# Design review: a nanobody against a RelE/ParE family toxin

The target was a type II toxin-antitoxin system RelE/ParE family toxin from the Parcubacteria group.

Target sequence: MIHYSIHFTKRSEDDAVRLDSSILKRISVAIETKLSVDPVRFGKPLGYSLRYVRTLRIGDWRVLYQISRTTVIILTIRHRREGYGDLS

Starting nanobody, numbered sequentially along the chain: QVQLQESGGGLVQAGGSLRLSCAASGSTSDILGMGWYRQAPGKEREFVAAIYFNGITNYADSVKGRFTISRDNAKNTVYLQMNSLKPEDTAVYYCAVSFFRDPDTLYWGQGTQVTVSS

A model of the two together, with the target as the first chain:
Amino acid sequence: MIHYSIHFTKRSEDDAVRLDSSILKRISVAIETKLSVDPVRFGKPLGYSLRYVRTLRIGDWRVLYQISRTTVIILTIRHRREGYGDLS
Amino acid sequence: QVQLQESGGGLVQAGGSLRLSCAASGSTSDILGMGWYRQAPGKEREFVAAIYFNGITNYADSVKGRFTISRDNAKNTVYLQMNSLKPEDTAVYYCAVSFFRDPDTLYWGQGTQVTVSS
Repeated sequence: MIHYSIHFTKRSEDDAVRLDSSILKRISVAIETKLSVDPVRFGKPLGYSLRYVRTLRIGDWRVLYQISRTTVIILTIRHRREGYGDLS
Repeated sequence: QVQLQESGGGLVQAGGSLRLSCAASGSTSDILGMGWYRQAPGKEREFVAAIYFNGITNYADSVKGRFTISRDNAKNTVYLQMNSLKPEDTAVYYCAVSFFRDPDTLYWGQGTQVTVSS
């Protein structure tokens, strides 16, 4: 079983710092249990984006990432409803 | 707003080489990556190569070993070195850019024609 190492870009670190702790925990658990284990299976290509950018949905949030060899690179963490505070 | 200017296309014999360039200007902060797609008549646009902000590159299987994508130190211009060209490489080649601020949207150049004659 291949284990993928997780690397956060500066942008994704900044995104994570802005999340409240319960949401950060949910996202961190999902990255660890899904992306570090099988980033191809648990996420999907991001439509209408540059090839090989992928997305993982966690509730109302998404994690954008790339796979490079055995590393998952976390690009950004975004709320699915960008632009405003619909807090579901 | 970003503008993409492709250059370097043309007519070349099979086995030959071309080097495409794409310069991005305007709103160029926050680039996630730049790349090349191509479209032959009657076919869908297909991925060719990309280089991302962190230097990682990806290639379509059909061009691996023949094409090389690179970026200059200014990071707003990408190049596609195309070697060992084949007639099936004939297409309009489009530059594309993606931004961290708007990752669901590709911004496209106007394209440059590459024609490989046998």

All structures and binding effects described here were computed, and none was tested experimentally.

## I56Y/T105Y

Under I56Y/T105Y, predicted affinity for the target went up. In CDR2, I56 had only grazed target I73, whereas the larger tyrosine rested against target S68 and I73. In CDR3, position 105 kept its main-chain hydrogen bond to target Y48. The added packing suggested position 56 as the source of the gain, though neither change was tried alone. This variant became the template, the best design so far and the basis for the next step.

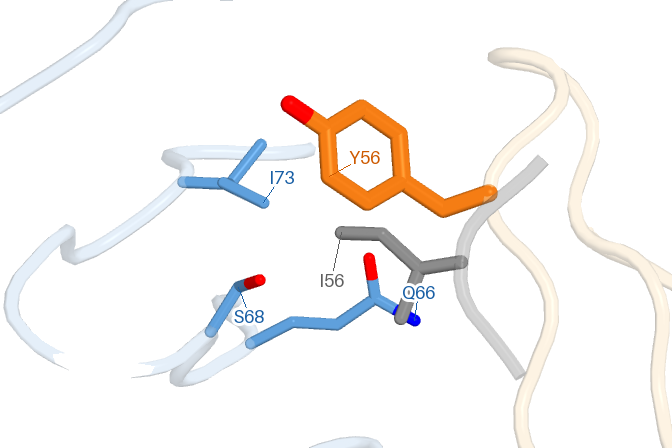
I56Y beside target Q66, S68 and I73, with the old side chain in gray, the new one in orange and target residues in blue. The close-ups each come from a single predicted structure, whose polar contacts are dashed; some don't hold up in repeat predictions, and the text doesn't count them.

## N54H/N58A/R101E/P103Y

As modeled, N54H/N58A/R101E/P103Y was a gain for binding. In CDR2, H54 turned loose contacts into packing on target T9 and L75 and a hydrogen bond to Q66, while A58 still lay against target Y52. In CDR3, E101 made a backbone hydrogen bond to target R81, and removing a positive charge plausibly suited this arginine-rich patch. Y103 extended the proline's contacts to target R78. Binder D102 gained a salt bridge to target R81, but binder D104 lost its bridge to target R62. All four changes entered the template, their separate contributions unresolved.

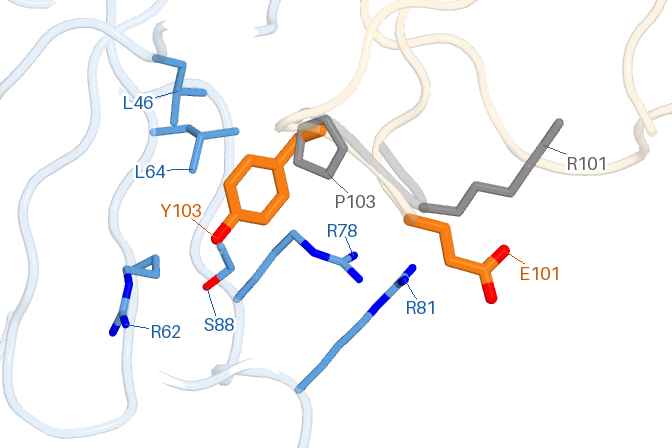
P103Y and R101E near target L46, R62, L64, R78 and R81.

## S98D

With S98D, the binder was predicted to underperform the template by a wide margin. The CDR3 serine had hydrogen-bonded to target S49, and the aspartate variant could not be placed reliably. A carboxylate was probably costly to bury in this uncharged spot beside target L50.

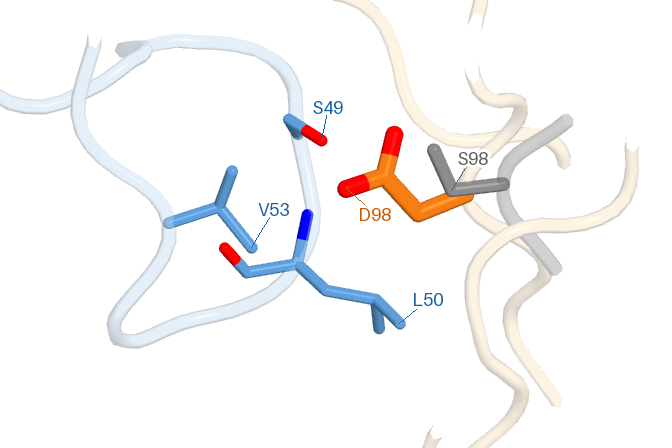
S98D, overlaid on the earlier design's pose, with target S49, L50 and V53.

## H54N/Y56I/E101R/Y103P

Introduced into this binder, H54N/Y56I/E101R/Y103P was a predicted setback. These reversions to starting residues weakened position 54's packing and removed its hydrogen bond to target Q66. The bonds from binder E101 and D102 to target R81 also disappeared. I56 packed on target I73 and binder D104 recovered its bridge to target R62, evidently without making up the difference.

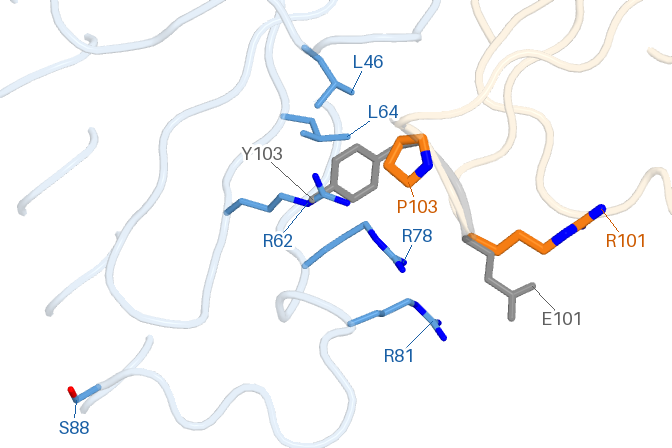
Y103P and E101R among target L46, R62, L64, R78 and R81.

## Y52L

Carrying Y52L, the nanobody was expected to bind far more weakly than the template. Its CDR2 tyrosine had lain against target L50, V53 and Q66 and hydrogen-bonded to the backbone of R51. Leucine kept only the V53 contact. This isolated change suggested that the site needed a broad ring, a hydroxyl or both.

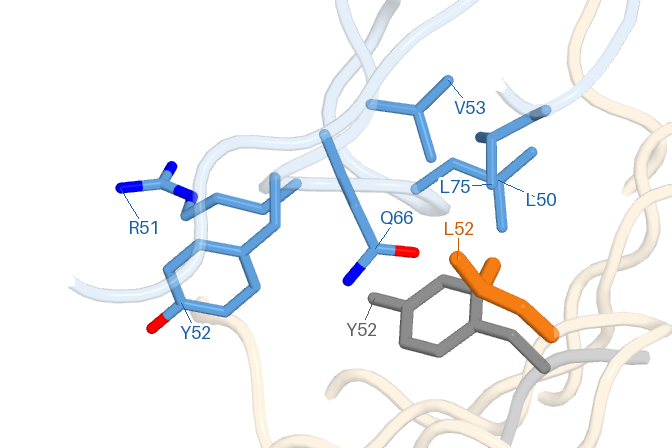
Y52L with target L50, R51, V53 and Q66.

## Y56L/A96P/S98A/L106V

Under Y56L/A96P/S98A/L106V, computed affinity fell. L56 made only a glancing contact, as the tyrosine had in this template. In CDR3, P96 and A98 both packed on target L50, but alanine could not keep the serine's hydrogen bond to target S49. The shorter V106 stayed bonded to the target Y48 backbone while losing touch with L50. The new packing, including binder Y103 against target R62, apparently did not cover these losses.

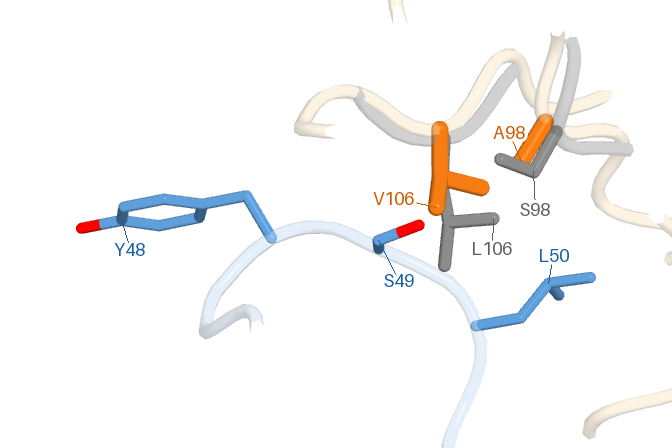
L106V and S98A beside target Y48, S49 and L50.

## D30V/L32Q/E101Q/Y105G

The models made D30V/L32Q/E101Q/Y105G a large loss for binding, with no dependable arrangement of the complex. In CDR1, valine removed the charge that had paired with target R11, and glutamine put a polar group near target V53 and L64. Q101 removed another acid, and glycine may have loosened the backbone bonded to target Y48. Any of these could have contributed.

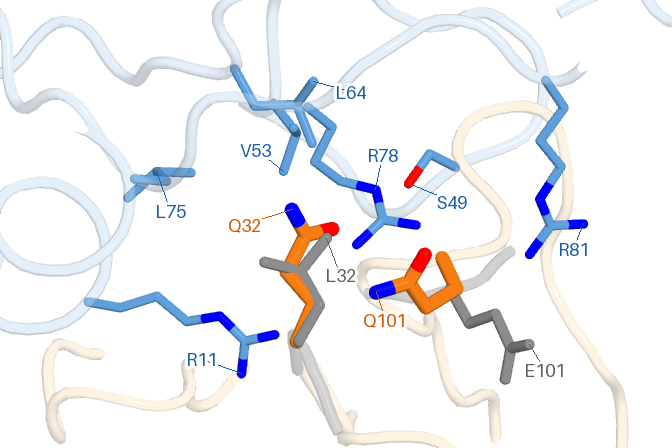
L32Q and E101Q, overlaid on the earlier design's pose, near target V53, L64, R78 and R81.

## F100K/D102G

With F100K/D102G, the binder fell far short of the template in prediction and found no convincing pose. F100 had packed on target R11 and T76 and made a backbone hydrogen bond to R78, while D102 had paired with target R81. Adding a positive charge and deleting a negative one probably suited these arginines poorly, quite apart from the lost ring.

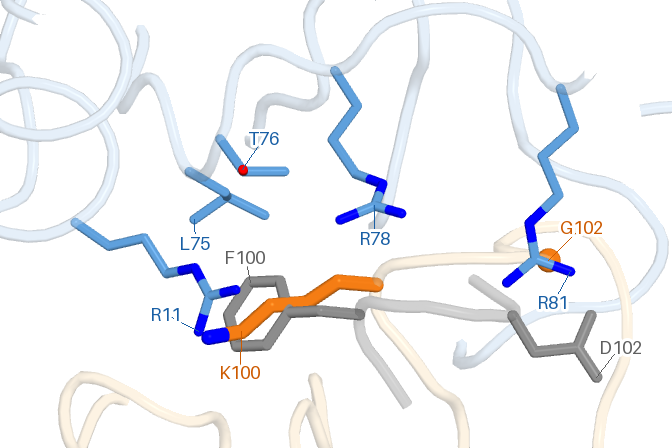
F100K and D102G, overlaid on the earlier design's pose, with target R11, T76, R78 and R81.

## H54D

Introducing H54D was a severe setback for predicted binding. The contacts with target T9, L75 and Q66 vanished, and the nanobody adopted a different pose, with D54 against target V40, hydrogen-bonded to target Y52 and salt-bridged to target R54. Since the similarly sized asparagine had been compatible with the original pose, the negative charge was the likelier problem.

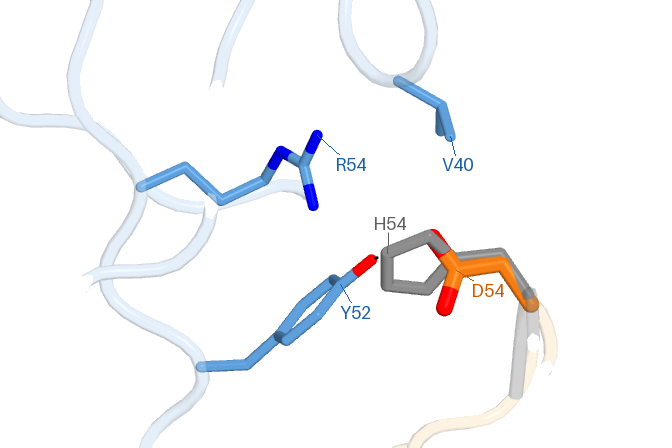
H54D, with the old binder overlaid on the new pose, near target V40, Y52 and R54.

## Y56W

Carrying Y56W, the nanobody was expected to bind about as well as the template. Tryptophan packed on target Q66 and S68, where tyrosine had only brushed S68. The extra contact brought no clear benefit, so tyrosine stayed.

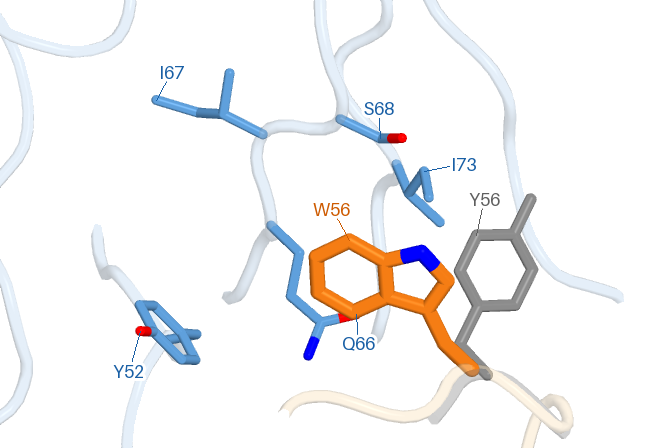
Y56W alongside target Q66, S68 and I73.

## H54N/E101R/D102N/Y103P

Under H54N/E101R/D102N/Y103P, modeled affinity dropped. N54 again sat loosely, without the hydrogen bond to target Q66. R101 and N102 gave up the bonds to target R81 and made the loop more positive beside a basic surface. With proline at 103, binder D104 packed on target L46 and regained its bridge to R62, but the combination still lost ground.

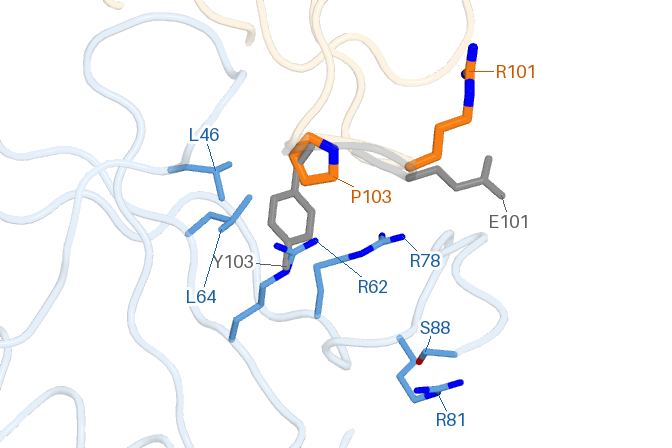
Y103P and E101R with target L46, R62, L64, R78 and R81.

## Y103P

On its own, Y103P was a predicted gain for binding. Proline gave up the contact with target R78 but kept the packing on L46 and L64 and the backbone hydrogen bond to S49. Binder D104 again packed on target L46 and paired with R62, suggesting that the compact, rigid proline positioned its neighbor better.

This variant became the template. It also implied that the two earlier losses involving Y103P came from the accompanying changes, which both times included H54N/E101R, and that P103Y had been carried along by its helpful partners.

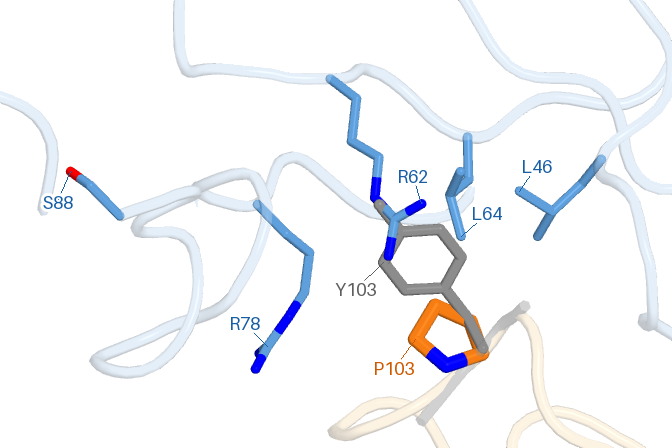
Y103P near target L46, R62, L64 and R78.

## G35S/Y56W/Y105P/L106I

With G35S/Y56W/Y105P/L106I, the binder was computed to perform far below the template, and its placement was uncertain. Y56W alone had been neutral on the previous template, which pointed to the other changes. Proline at 105 and a β-branched residue at 106 may have distorted the backbone pairing with target Y48, while serine at 35 may have crowded target L50.

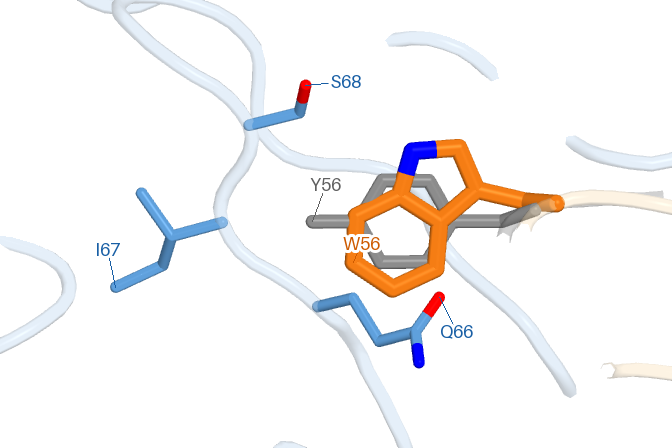
Y56W, overlaid on the earlier design's pose, beside target Q66, I67 and S68.

## L32W/Y52R/Y56I/F100Y

Introduced together, L32W/Y52R/Y56I/F100Y were a major predicted setback that left no trustworthy pose. Y52R was a natural suspect, since it replaced an important ring with a positive charge beside target L50, R51 and V53. However, the bulk added at binder positions 32 and 100, or the loss of the Y56 ring from target Q66, could also have mattered.

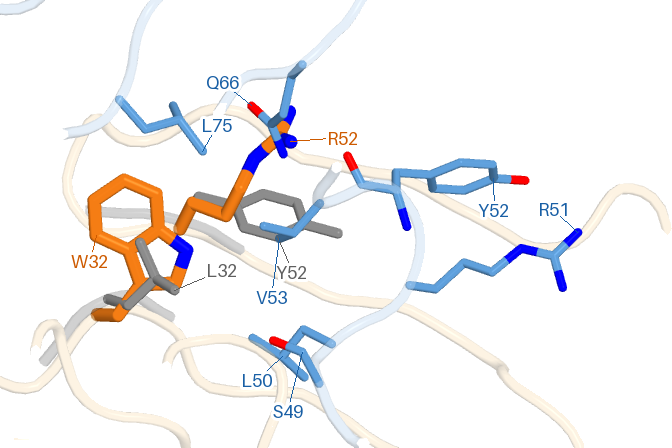
Y52R and L32W, overlaid on the earlier design's pose, with target S49, L50, R51, V53 and Q66.

## F53L/F100L

Carrying F53L/F100L, the nanobody was predicted to be a much weaker binder. F53 had covered target T9, R11 and L75, whereas leucine reached only T9. L100 still packed on target R11 and T76 but lost the backbone hydrogen bond to R78. Both rings had touched target R11, and aromatic faces can interact favorably with arginine, so hydrophobicity alone was probably insufficient at one or both positions.

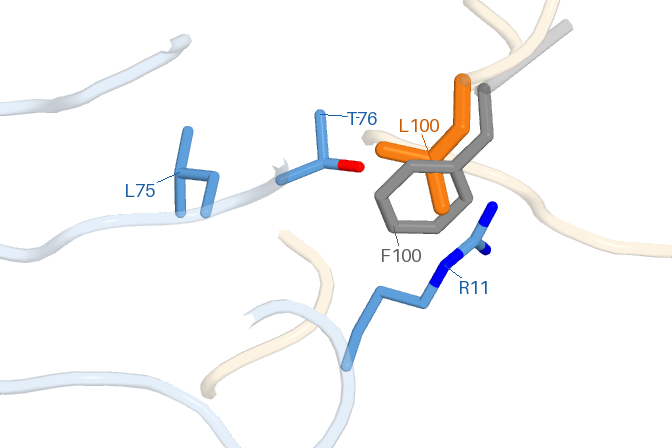
F100L with target R11, L75 and T76.

## G33S/A58L/D102E/D104E

Under G33S/A58L/D102E/D104E, predicted affinity fell sharply and the binding mode became uncertain. Every change enlarged a side chain: position 33 near target L50, 58 against target Y52, 102 now only loosely touching target R81, and 104 paired with target R62. Charge was preserved, so fit or loop shape was the likelier cause.

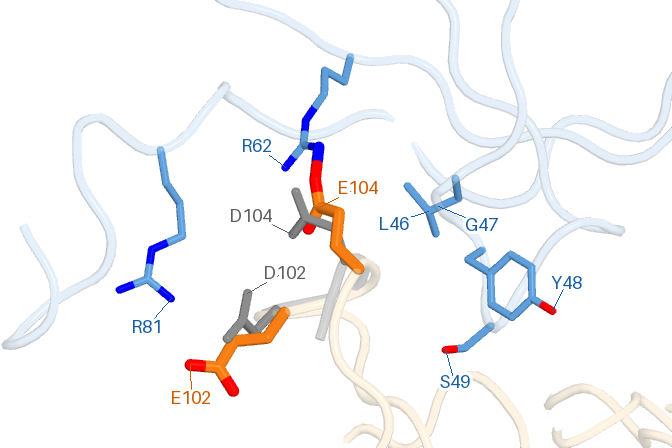
D104E and D102E near target L46, S49, R62 and R81.

## G35N/H54L

As modeled, G35N/H54L was a heavy loss for binding, again without a credible pose. Leucine could not reproduce the histidine's hydrogen bond to target Q66, and asparagine added polar bulk where glycine had just skimmed target L50. Neither effect was isolated.

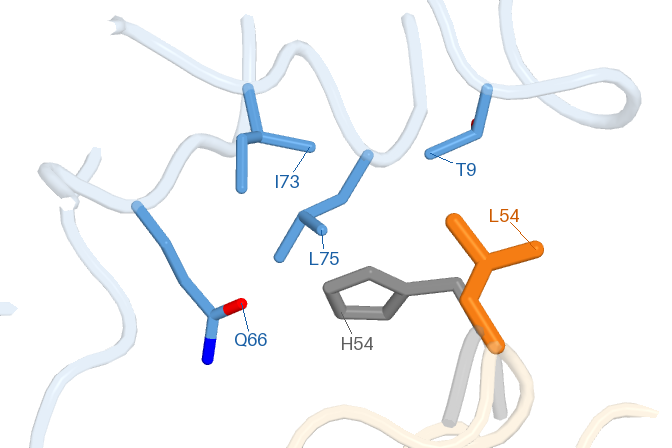
H54L, overlaid on the earlier design's pose, among target T9, Q66, I73 and L75.

## A58V/D104S

With A58V/D104S, the binder was predicted to underperform the template. V58 still packed on target Y52, but S104 lost the salt bridge to target R62 and only skirted the target's L46–S49 loop. Binder L106 also lost its main-chain bond to target Y48, while binder Y56 gained contact with target S68. The damage seemed to center on position 104, although valine could not be ruled out.

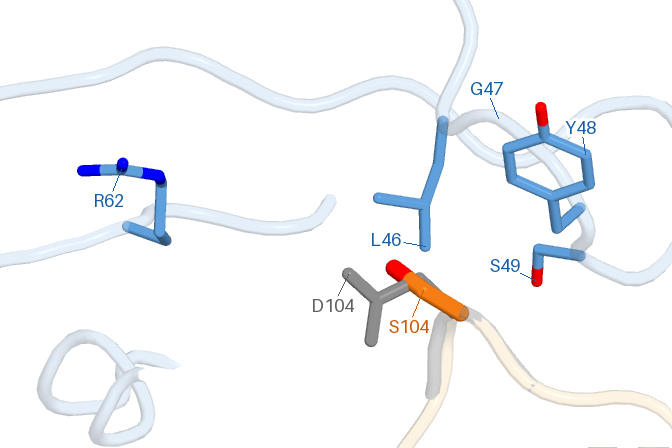
D104S with target L46, G47, Y48, S49 and R62.

## M34S

Introduced into this binder, M34S was a neutral change for predicted binding. Both residues at this CDR1 position made only marginal contact with target L50, and binder Y56 merely shifted from target Q66 to I73. The template kept methionine.

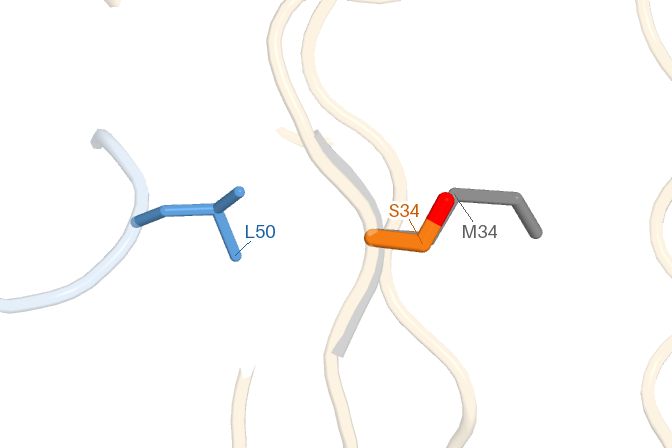
M34S beside target L50.

## The resulting design and what the target favors

The best design came from the Y103P step and carried N54H/I56Y/N58A/R101E/T105Y relative to the start. It was predicted to bind far better than the starting nanobody, through a confidently modeled interface.

Final sequence: QVQLQESGGGLVQAGGSLRLSCAASGSTSDILGMGWYRQAPGKEREFVAAIYFHGYTAYADSVKGRFTISRDNAKNTVYLQMNSLKPEDTAVYYCAVSFFEDPDYLYWGQGTQVTVSS

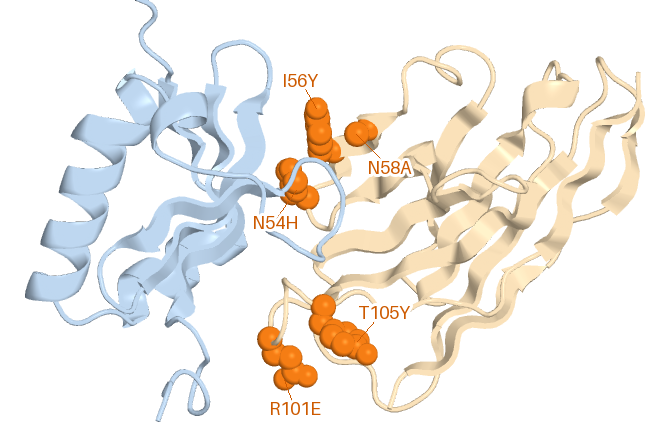
The whole final complex, with the target in pale blue, the binder in pale orange and side chains that differ from the start as orange spheres.

The predictions favored a ring-rich CDR2: Y52 over target L50 and V53, F53 on target T9, R11 and L75, and H54 bonded to target Q66. Binder position 56 accepted tyrosine or tryptophan. Framework Y37 and F47 held target R51, with F47 and binder A58 also meeting target Y52.

In CDR3, they favored a small, uncharged residue at 98, phenylalanine at 100 and proline at 103, with the backbone of binder Y105 and L106 paired to target Y48. Acids were favored near the target's arginines: binder D30 at R11, D104 at R62 and E101, through a backbone bond, at R81. Support for these acids and for the two phenylalanines came from contacts and combined changes only.

The clearest things to avoid were aspartate at binder positions 54 or 98 and leucine at 52. Less directly, the models argued against positive charge at 100 or 101, enlarging G33 or G35, and glycine or proline at 105. Extra contact did not by itself improve predicted binding, and at position 103 the smaller residue, which let its neighbor form a salt bridge, did better.